# Supplementary Note: Side-Chain Swaps in a Minibinder Against Aspartate Kinase

## Sequences

The target was an aspartate kinase from the Terrabacteria group, possibly a single domain of it. This enzyme opens the pathway from aspartate to lysine, threonine and methionine. The binder was an 87-residue minibinder.

Target sequence: MKLNILDSTFSIVKIPPTATIPSWATTCDIFSITRTDEELSIVYPTDCLPINEEFEEVESDWKYIKVEGVLDFGLTGILASLANPLAENKISIFAICTFNMDYLLVKSHSIEKARFVLENEGHSFI

Starting binder sequence: GSSILRALRAHLEAIRNDPSIEVVEAEVKRVGDDFFLLSFILELKGGLYNYILAAAEDERSEELVEAAEEAKSPREKLERILEVLKR

Modelled complex:
């Protein structure tokens, strides 16, 4: 597959489940917001996070690997060609696939190893 | 736990709480003693499909696999996996 490591670094933040979705959480180009009865979870570019905002929990230093082009494989192909090789090399991933595109979260300190593993599986990075 | 586990729990809980989402498939496997790979296939309203992937180090990895193996349906797999992750 043709892959792209996005330039931005991302954070995953937790705020109380009853909080109103903050106005800052929808102003950057890429974000994900999930609400449950236990938390409001936001994946957000680290550089866009507000200074002095109180969060219950923040984990930073994530990178997105974006799958470019047409997804001919579906989930089985993504598992076999991306997820399995990364997991076998103990690289942590998290992904929710969108309607048109797929994104994988990988820790920043693992991004070069992830690139190497995926290139060895026959993928290319742009 | 890690932010992957927290994000995973949040999404699984949202799915459990939304009966309009069908859990079509659910799998979890161990890659090593304390490393798991997990996947869900979901059908949303209108026949749209979405999926969740997670791989992480967690000492509960064997318990995740066992919980999924005991389930009788993909939705029950999600519920049992979520119960393990919330511990």
């Amino acid at each position: 597959m043709k892959l792209n490591i996005l330039d931005s670094t991302f954070s995953i933040v937790k705020i109380p489940p009853t909080a109103t979705i903050p106005s800052w959480a929808t102003t950057c180009d890429i974000f994900s917001i999930t609400r449950t009865d236990e938390e409001l979870s936001i994946v957000y570019p680290t550089d866009c996070l507000p200074i002095n905002e109180e969060f219950e929990e923040v984990e930073s230093d994530w990178k997105y690997i974006k799958v470019e082009g047409v997804l001919d494989f579906g989930l089985t192909g993504i598992l076999a060609s991306l997820a399995n090789p990364l997991a076998e090399n103990k690289i942590s991933i998290f992904a929710i696939c969108t309607f048109n595109m797929d994104y994988l979260l990988v820790k920043s300190h693992s991004i070069e190893k992830a690139r190497f593993v995926l290139e060895n599986e026959g993928h290319s990075f742009i | 736990g890690s932010s992957i586990l927290r994000a995973l729990r949040a999404h699984l809980e949202a799915i459990r709480n939304d009966p309009s989402i069908e859990v079509v498939e659910a799998e979890v496997k161990r890659v090593g003693d304390d490393f798991f790979l997990l996947s869900f296939i979901l059908e949303l309203k209108g026949g749209l499909y979405n999926y969740i992937l997670a791989a992480a180090e967690d000492e509960r990895s064997e318990e995740l696999v066992e919980a999924a193996e005991e389930a009788k349906s993909p939705r029950e797999k999600l519920e049992r996996i979520l119960e393990v992750l919330k511990r």

Every structure and binding effect below is a structure prediction model's reasonable guess, not a measurement, and whether any of these designs binds in reality is unknown.

## The site

The target presented three surfaces: a helix lined with small and greasy residues (L79, A80, A83, A87), an exposed strand edge (I93 to C97), and a strand face mixing acids (E39, E57, E59) with K14, I12 and F94. Binder helix 1 crossed the strand face, with I4, A7, L8 and H11 near F94 and R6 paired with E39 and E57. Binder strand 3 ran along the target's edge, its residues 51, 53 and 55 sharing backbone hydrogen bonds with C97, A95 and I93. Binder strand 2 faced the target's helix.

Each variant was built on the current lead, the best design so far, beginning with the starting sequence.

## Binder strands 2 and 3 against the target's helix

The first variant carried L37→F, Y51→F and I52→A. Binder L37 had rested on target A83, N84 and A87. Y51 had touched L75, I78, C97 and D102, with a hydrogen bond to D102, while I52 had only grazed F94, A95 and I96. The sequence containing L37→F, Y51→F and I52→A was predicted to bind the target far more loosely, and the starting design remained the current lead. The model gave no trustworthy placement, so no new contacts can be described. Phenylalanine lacks tyrosine's hydroxyl, so losing the D102 hydrogen bond may have contributed, but the three swaps were not separated.

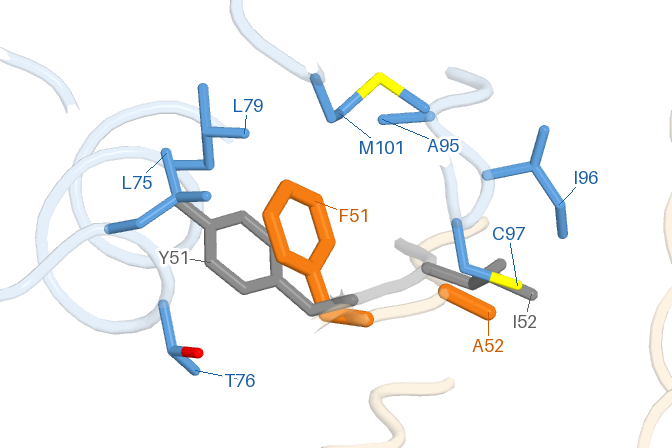
Swaps Y51→F and I52→A, with old side chains gray, new ones orange, and target residues L75, L79, A95, I96 and C97 among those in blue. Here and below, any dashes link polar atoms that lie close in one sampled model; a bond that most other predictions lack is treated as absent in the text.

The next variant combined R6→Q, I41→W, A55→M and K86→T. R6 had bridged to E39 and E57 and lain along K14; I41 had touched L75; A55 had sat on I93 while pairing with its backbone; K86 had no steady partner. All told, the R6→Q, I41→W, A55→M, K86→T variant was predicted to bind the target much more weakly, and was set aside. Again no reliable placement emerged. Tryptophan and methionine are much larger than the residues they replaced, so crowding is a plausible cause.

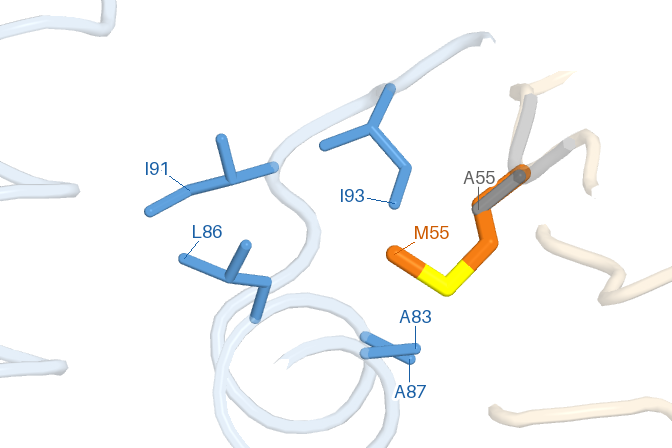
Swap A55→M beside target residues A83, L86, A87, I91 and I93.

A third variant made S3→T and L53→N. S3 had hydrogen-bonded to E59 through both side chain and backbone; L53 had covered L75 and L79 and paired with the backbone of A95. Effect on affinity, S3→T with L53→N: predicted detrimental. The current lead stood. T3 kept a side-chain hydrogen bond to E59 and reached I12. N53 kept the backbone pairing and touched L79 and A83, but lost L75. Elsewhere, R6 lost its salt bridge to E57 and K29 its hydrogen bond to N84. A polar amide is probably a poor match for these greasy neighbors.

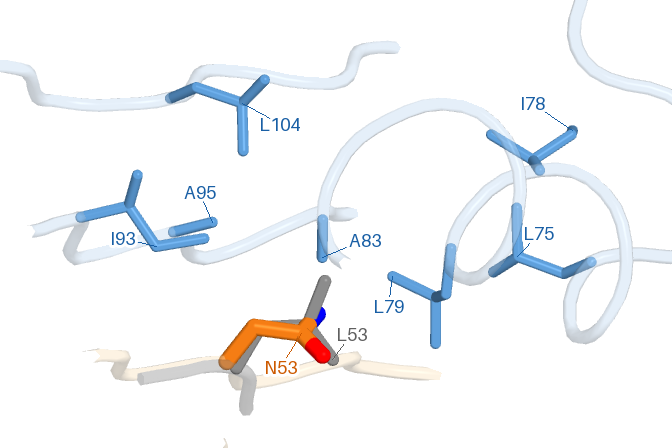
Swap L53→N beside target residues L75, L79, A83 and A95.

## Helix 1 over the charged strand face

This variant brought together E13→H, L48→E and I52→A. E13 had sat close to E38, like charge facing like; L48 had touched F99; I52 had made only slight contact. The sequence containing E13→H, L48→E and I52→A was predicted to bind the target more tightly and became the current lead. H13 touched T36 and hydrogen-bonded to D37 and E38. E48 found no steady partner, and A52 still only grazed the strand. Relief of the repulsion at E38 is a likely contributor, though the swaps were not tested apart.

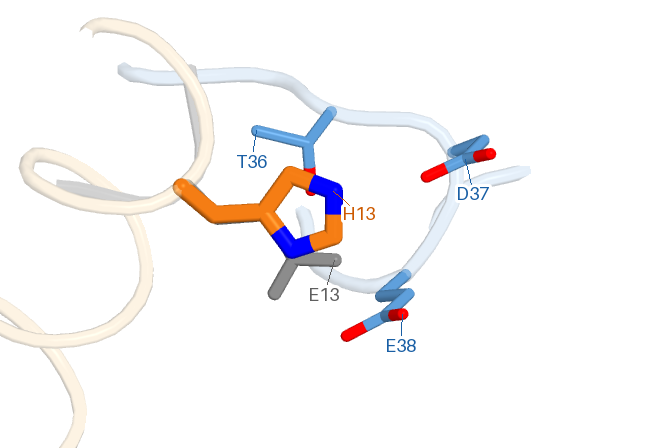
Swap E13→H beside target residues T36, D37 and E38.

Next came R6→Q with L8→M. In the current lead, R6 formed a salt bridge with E57 and L8 lay on F94. All told, the R6→Q, L8→M variant was predicted to bind the target more strongly, and it replaced the lead. Q6 moved to K14 and hydrogen-bonded to E39, M8 stayed on F94, and S3 and A10 gained contacts with I12 and T34. Methionine is as greasy as leucine, which may explain why the F94 contact survived; the contacts do not show which swap helped.

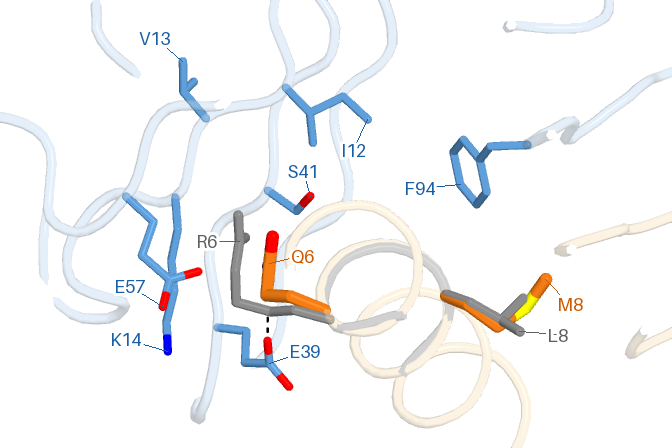
Swaps R6→Q and L8→M beside target residues K14, E39, E57 and F94.

## Binder F35 and the end of the target's helix

The following variant made H11→Q, F35→Y and A52→E. H11 had touched I96, F35 had covered A87, K90 and I91, and A52 had grazed A95 and I96. Effect on affinity, H11→Q with F35→Y and A52→E: predicted strongly detrimental. The current lead was retained. No dependable placement was produced. Glutamate's charge beside nonpolar A95 and I96 may have been costly, but any of the three could be responsible.

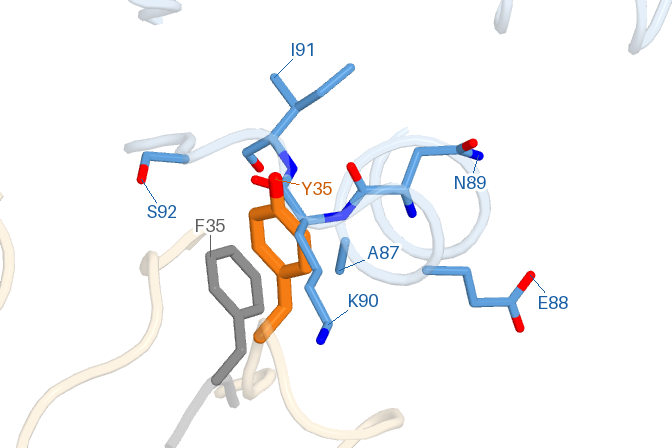
Swap F35→Y, laid onto the earlier design's pose, beside target residues A87, K90, I91 and S92.

Another variant joined K29→A, I41→V and K86→Y. K29 had bridged to E88 and K86 to E38, while I41 had touched L75. The sequence containing K29→A, I41→V and K86→Y was predicted to bind the target with about the same tightness, and was not carried forward. A29 touched nothing steadily and V41 kept L75. Y86 rested on E38 and hydrogen-bonded to E39, which may have offset the lost salt bridges.

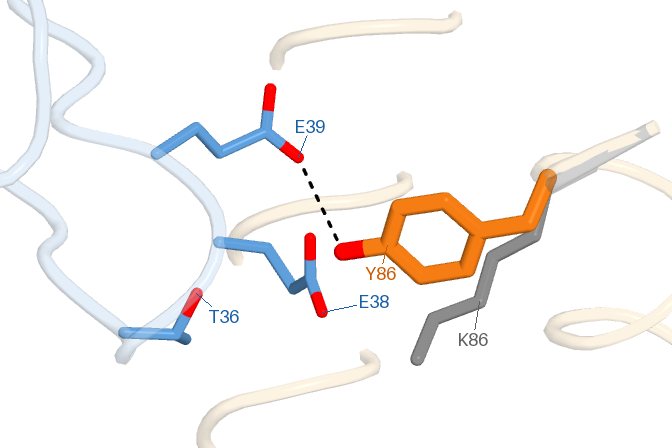
Swap K86→Y beside target residues T36, E38 and E39.

The next variant paired F35→T with A55→I. F35 still covered A87, K90 and I91, and A55 still sat on I93 with its backbone paired there. All told, the F35→T, A55→I variant was predicted to bind the target much more weakly, so the current lead stayed. T35 reached only K90. I55 spread over L86, A87, S92 and I93 and kept its pairing, yet K29 lost E88 and L37 lost A87. Threonine is probably too small to replace phenylalanine's cover.

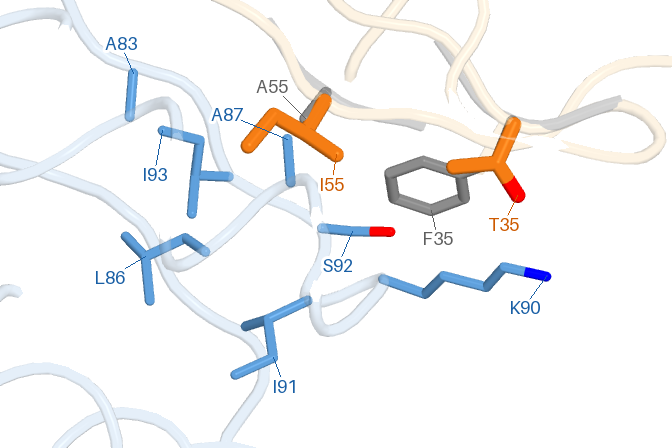
Swaps A55→I and F35→T beside target residues A87, K90, I91, S92 and I93.

## Helix 1 and strand 3 together

This variant changed four positions: S3→A, Q6→R, A7→L and L53→A. S3 had touched I12 and hydrogen-bonded to E59; Q6 had bonded to E39; A7 had touched F94; L53 had covered L79, A83 and A95. Effect on affinity, S3→A with Q6→R, A7→L and L53→A: predicted beneficial. It became the current lead. A3 bonded to E59 through its backbone, R6 regained its salt bridge to E57, and L7 reached I12, V43 and F94. A53 kept only the backbone pairing with A95. Leucine's larger greasy surface at position 7 is a plausible gain, but credit cannot be divided.

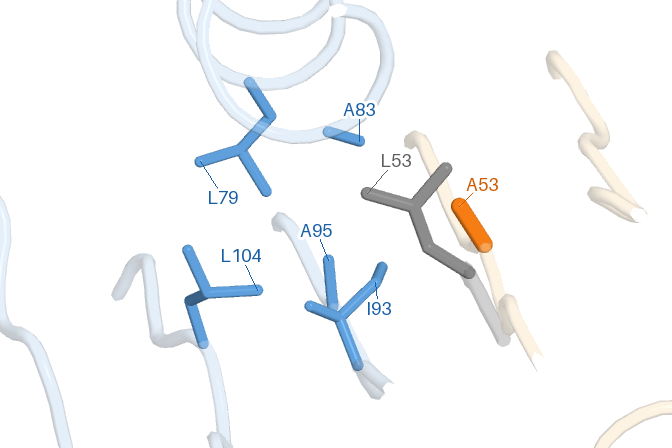
Swap L53→A beside target residues L79, A83, I93 and A95.

The variant after it held R9→D, A10→R and K86→Y. R9 had bridged to E39 despite lying near K14, A10 had touched T34 and E39, and K86 had bridged to E38. The sequence containing R9→D, A10→R and K86→Y was predicted to bind the target far more loosely, and was dropped. D9 and Y86 had no steady partners. R10 did bridge to E39, but A3 lost I12 and its bond to E59. A negative charge at position 9 probably suits this acidic patch badly.

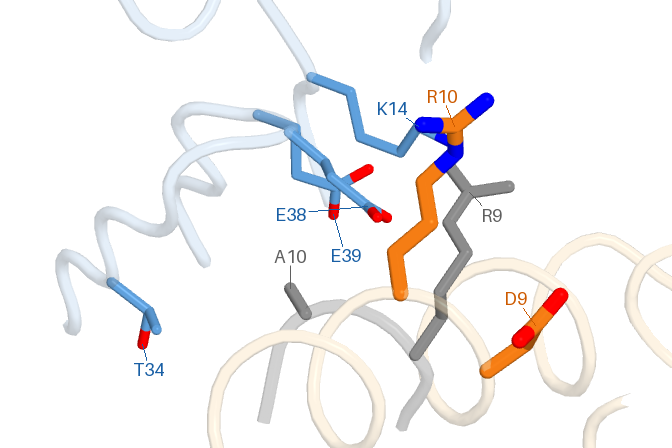
Swaps A10→R and R9→D beside target residues K14, T34, E38 and E39.

## From E59 to the far rim

Here the swaps were A3→H and V31→N. A3 had touched I12 and E59, with a backbone hydrogen bond to E59; V31 had lain on A87, E88 and K90. All told, the A3→H, V31→N variant was predicted to bind the target more weakly, leaving the current lead in place. H3 added V58 and a side-chain hydrogen bond to E59, and N31 bonded to the backbone of A87 and E88. K29 lost its bridge to E88. With contacts both won and lost, the cause is unclear.

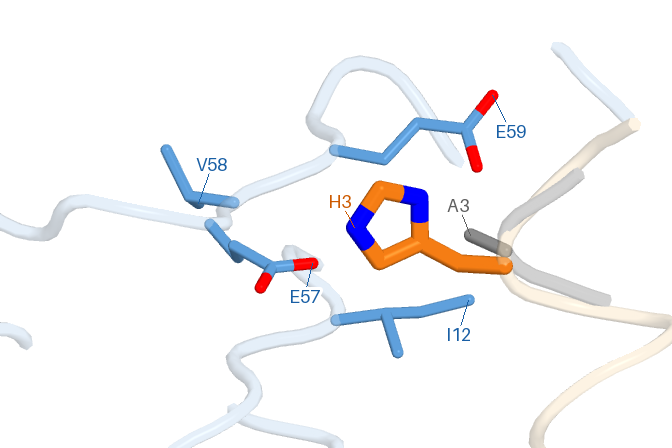
Swap A3→H beside target residues I12, E57, V58 and E59.

Another variant made A10→Q, H13→L and F35→Y. A10 had touched T34 and E39, H13 had hydrogen-bonded to D37, and F35 had covered A87, K90 and I91. Effect on affinity, A10→Q with H13→L and F35→Y: predicted detrimental. The current lead held. Q10 hydrogen-bonded to T36 and the backbone of E39, and Y35 to the backbone of K90, I91 and S92. L13 still touched T36 and E38 but cannot hydrogen-bond to D37 through its side chain, one possible cost.

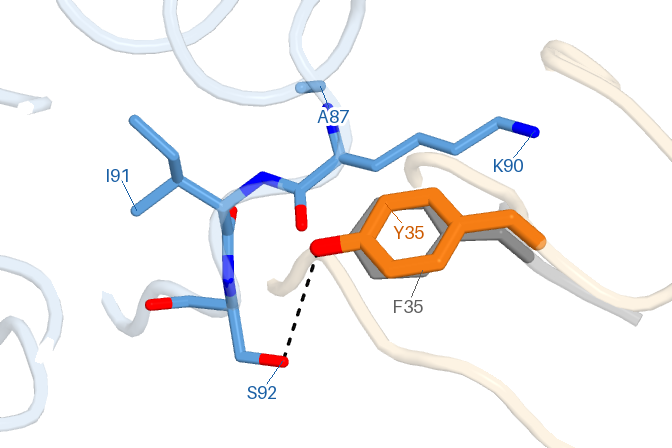
Swap F35→Y beside target residues A87, K90, I91 and S92.

## Binder I4, its neighbors, and position 48

The next variant combined I4→V, L37→I and E48→A. I4 had filled the space among W62, S92, I93 and F94; L37 had touched N84 and A87; E48 had hydrogen-bonded to the backbone of F99. The sequence containing I4→V, L37→I and E48→A was predicted to bind the target more loosely, and the current lead was kept. V4 lost S92, I37 traded N84 for A83, and A48 touched F99 without the hydrogen bond. Valine's smaller side chain may leave the space around W62 less well filled.

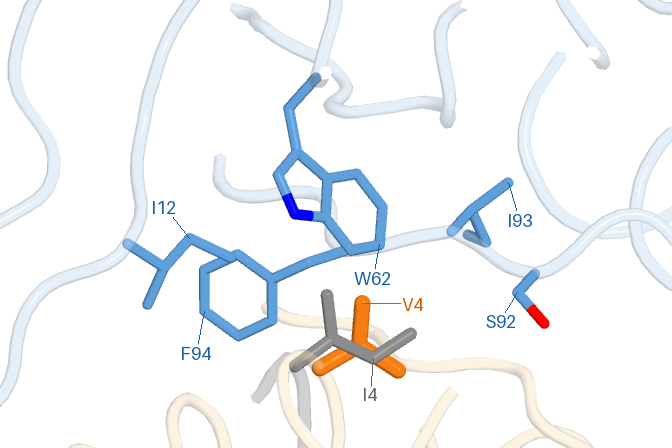
Swap I4→V beside target residues W62, S92, I93 and F94.

This variant carried R6→E, L7→F and A55→S. R6 had bridged to E57, L7 had covered I12, V43 and F94, and A55 had touched A87 and I93. All told, the R6→E, L7→F, A55→S variant was predicted to bind the target much more weakly, and went no further. E6 only brushed K14, F7 lost V43, and S55 hydrogen-bonded to the backbone of I91 and I93. A3 lost both I12 and its bond to E59. Repulsion between E6 and nearby E57 is a likely factor.

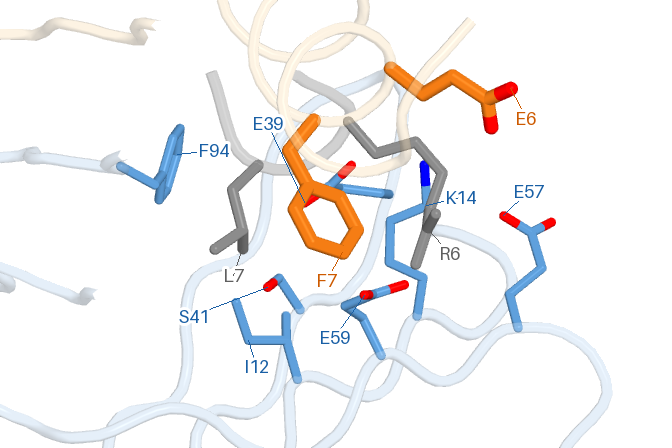
Swaps L7→F and R6→E beside target residues I12, K14, E57 and F94.

The next variant had I4→L and E48→Q. I4 still touched W62, S92, I93 and F94, and E48 still bonded to the backbone of F99. Effect on affinity, I4→L with E48→Q: predicted detrimental. The current lead was unchanged. L4 kept all four neighbors, whereas Q48 made only passing contact around F99. Loss of the hydrogen bond there may matter, though Y51 also lost T76 and A55 its side-chain contact with I93.

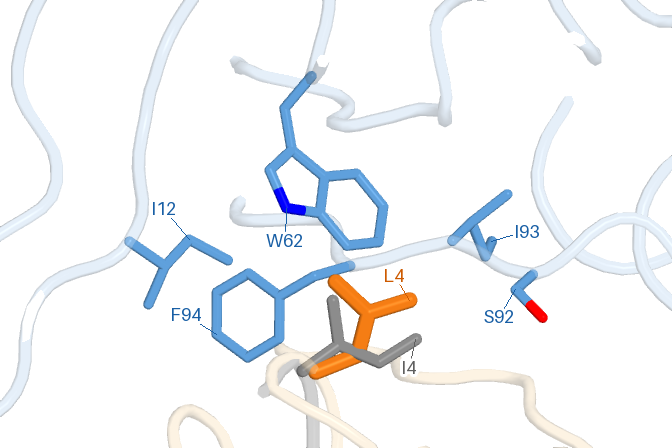
Swap I4→L beside target residues W62, S92, I93 and F94.

## Binder R9 and the loop at G32

This variant joined R9→K and G32→F. R9 had bridged to E39 while lying near K14; G32 had only skimmed K90. The sequence containing R9→K and G32→F was predicted to bind the target far more loosely, and the current lead stood. No credible placement resulted. Lysine keeps the positive charge, so charge alone does not explain the drop; phenylalanine's bulk in place of glycine may have contributed.

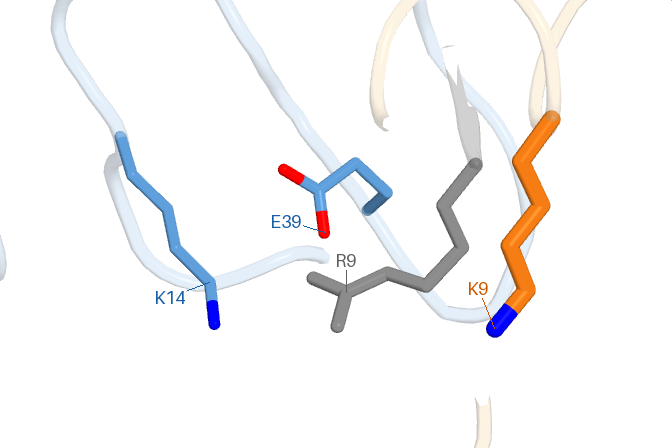
Swap R9→K, laid onto the earlier design's pose, beside target residues K14 and E39.

## The overall best design

The best design was the lead established by the S3→A, Q6→R, A7→L, L53→A variant. It was predicted to bind far more strongly than the starting sequence, from which it differed by S3→A, A7→L, L8→M, E13→H, L48→E, I52→A and L53→A.

Final binder sequence: GSAILRLMRAHLHAIRNDPSIEVVEAEVKRVGDDFFLLSFILELKGGEYNYAAAAAEDERSEELVEAAEEAKSPREKLERILEVLKR

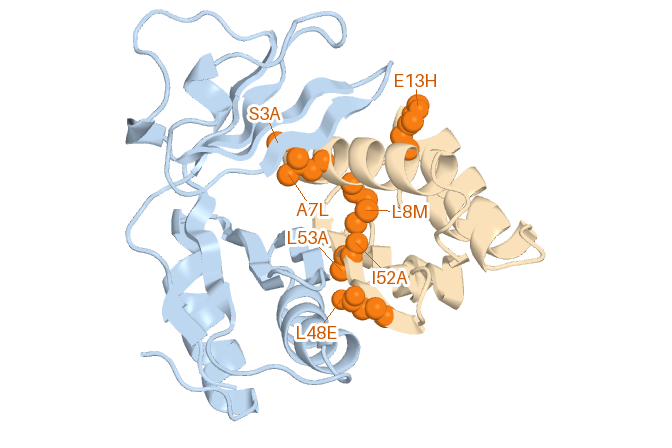
The whole final complex, with the target pale blue, the binder pale orange, and side chains that differ from the start shown as orange spheres.

## What this target wants from a binder

The predictions favor a greasy helix face over I12, W62 and F94, supplied by I4, L7 and M8. Beside it, they favor positive or neutral polar groups facing the target's acids: arginine or glutamine at 6, arginine at 9 and histidine at 13. Acids at 6 or 9 appeared only in variants that fell sharply, and an acid at 13 was replaced in one that improved.

At the target's helix, phenylalanine at 35 looks best kept, since every variant with tyrosine or threonine there weakened. Along the strand edge, backbone pairing at 51, 53 and 55 recurs throughout. Small alanines suit 52, 53 and 55: asparagine at 53 accompanied a loss, as did methionine, isoleucine and serine at 55. Glutamate at 48 seems useful through its bond to the backbone of F99.

Because swaps always came in groups, most of these lessons are tentative. The predictions advise against acids facing acids, polar groups among greasy neighbors, and added bulk where the fit is already close.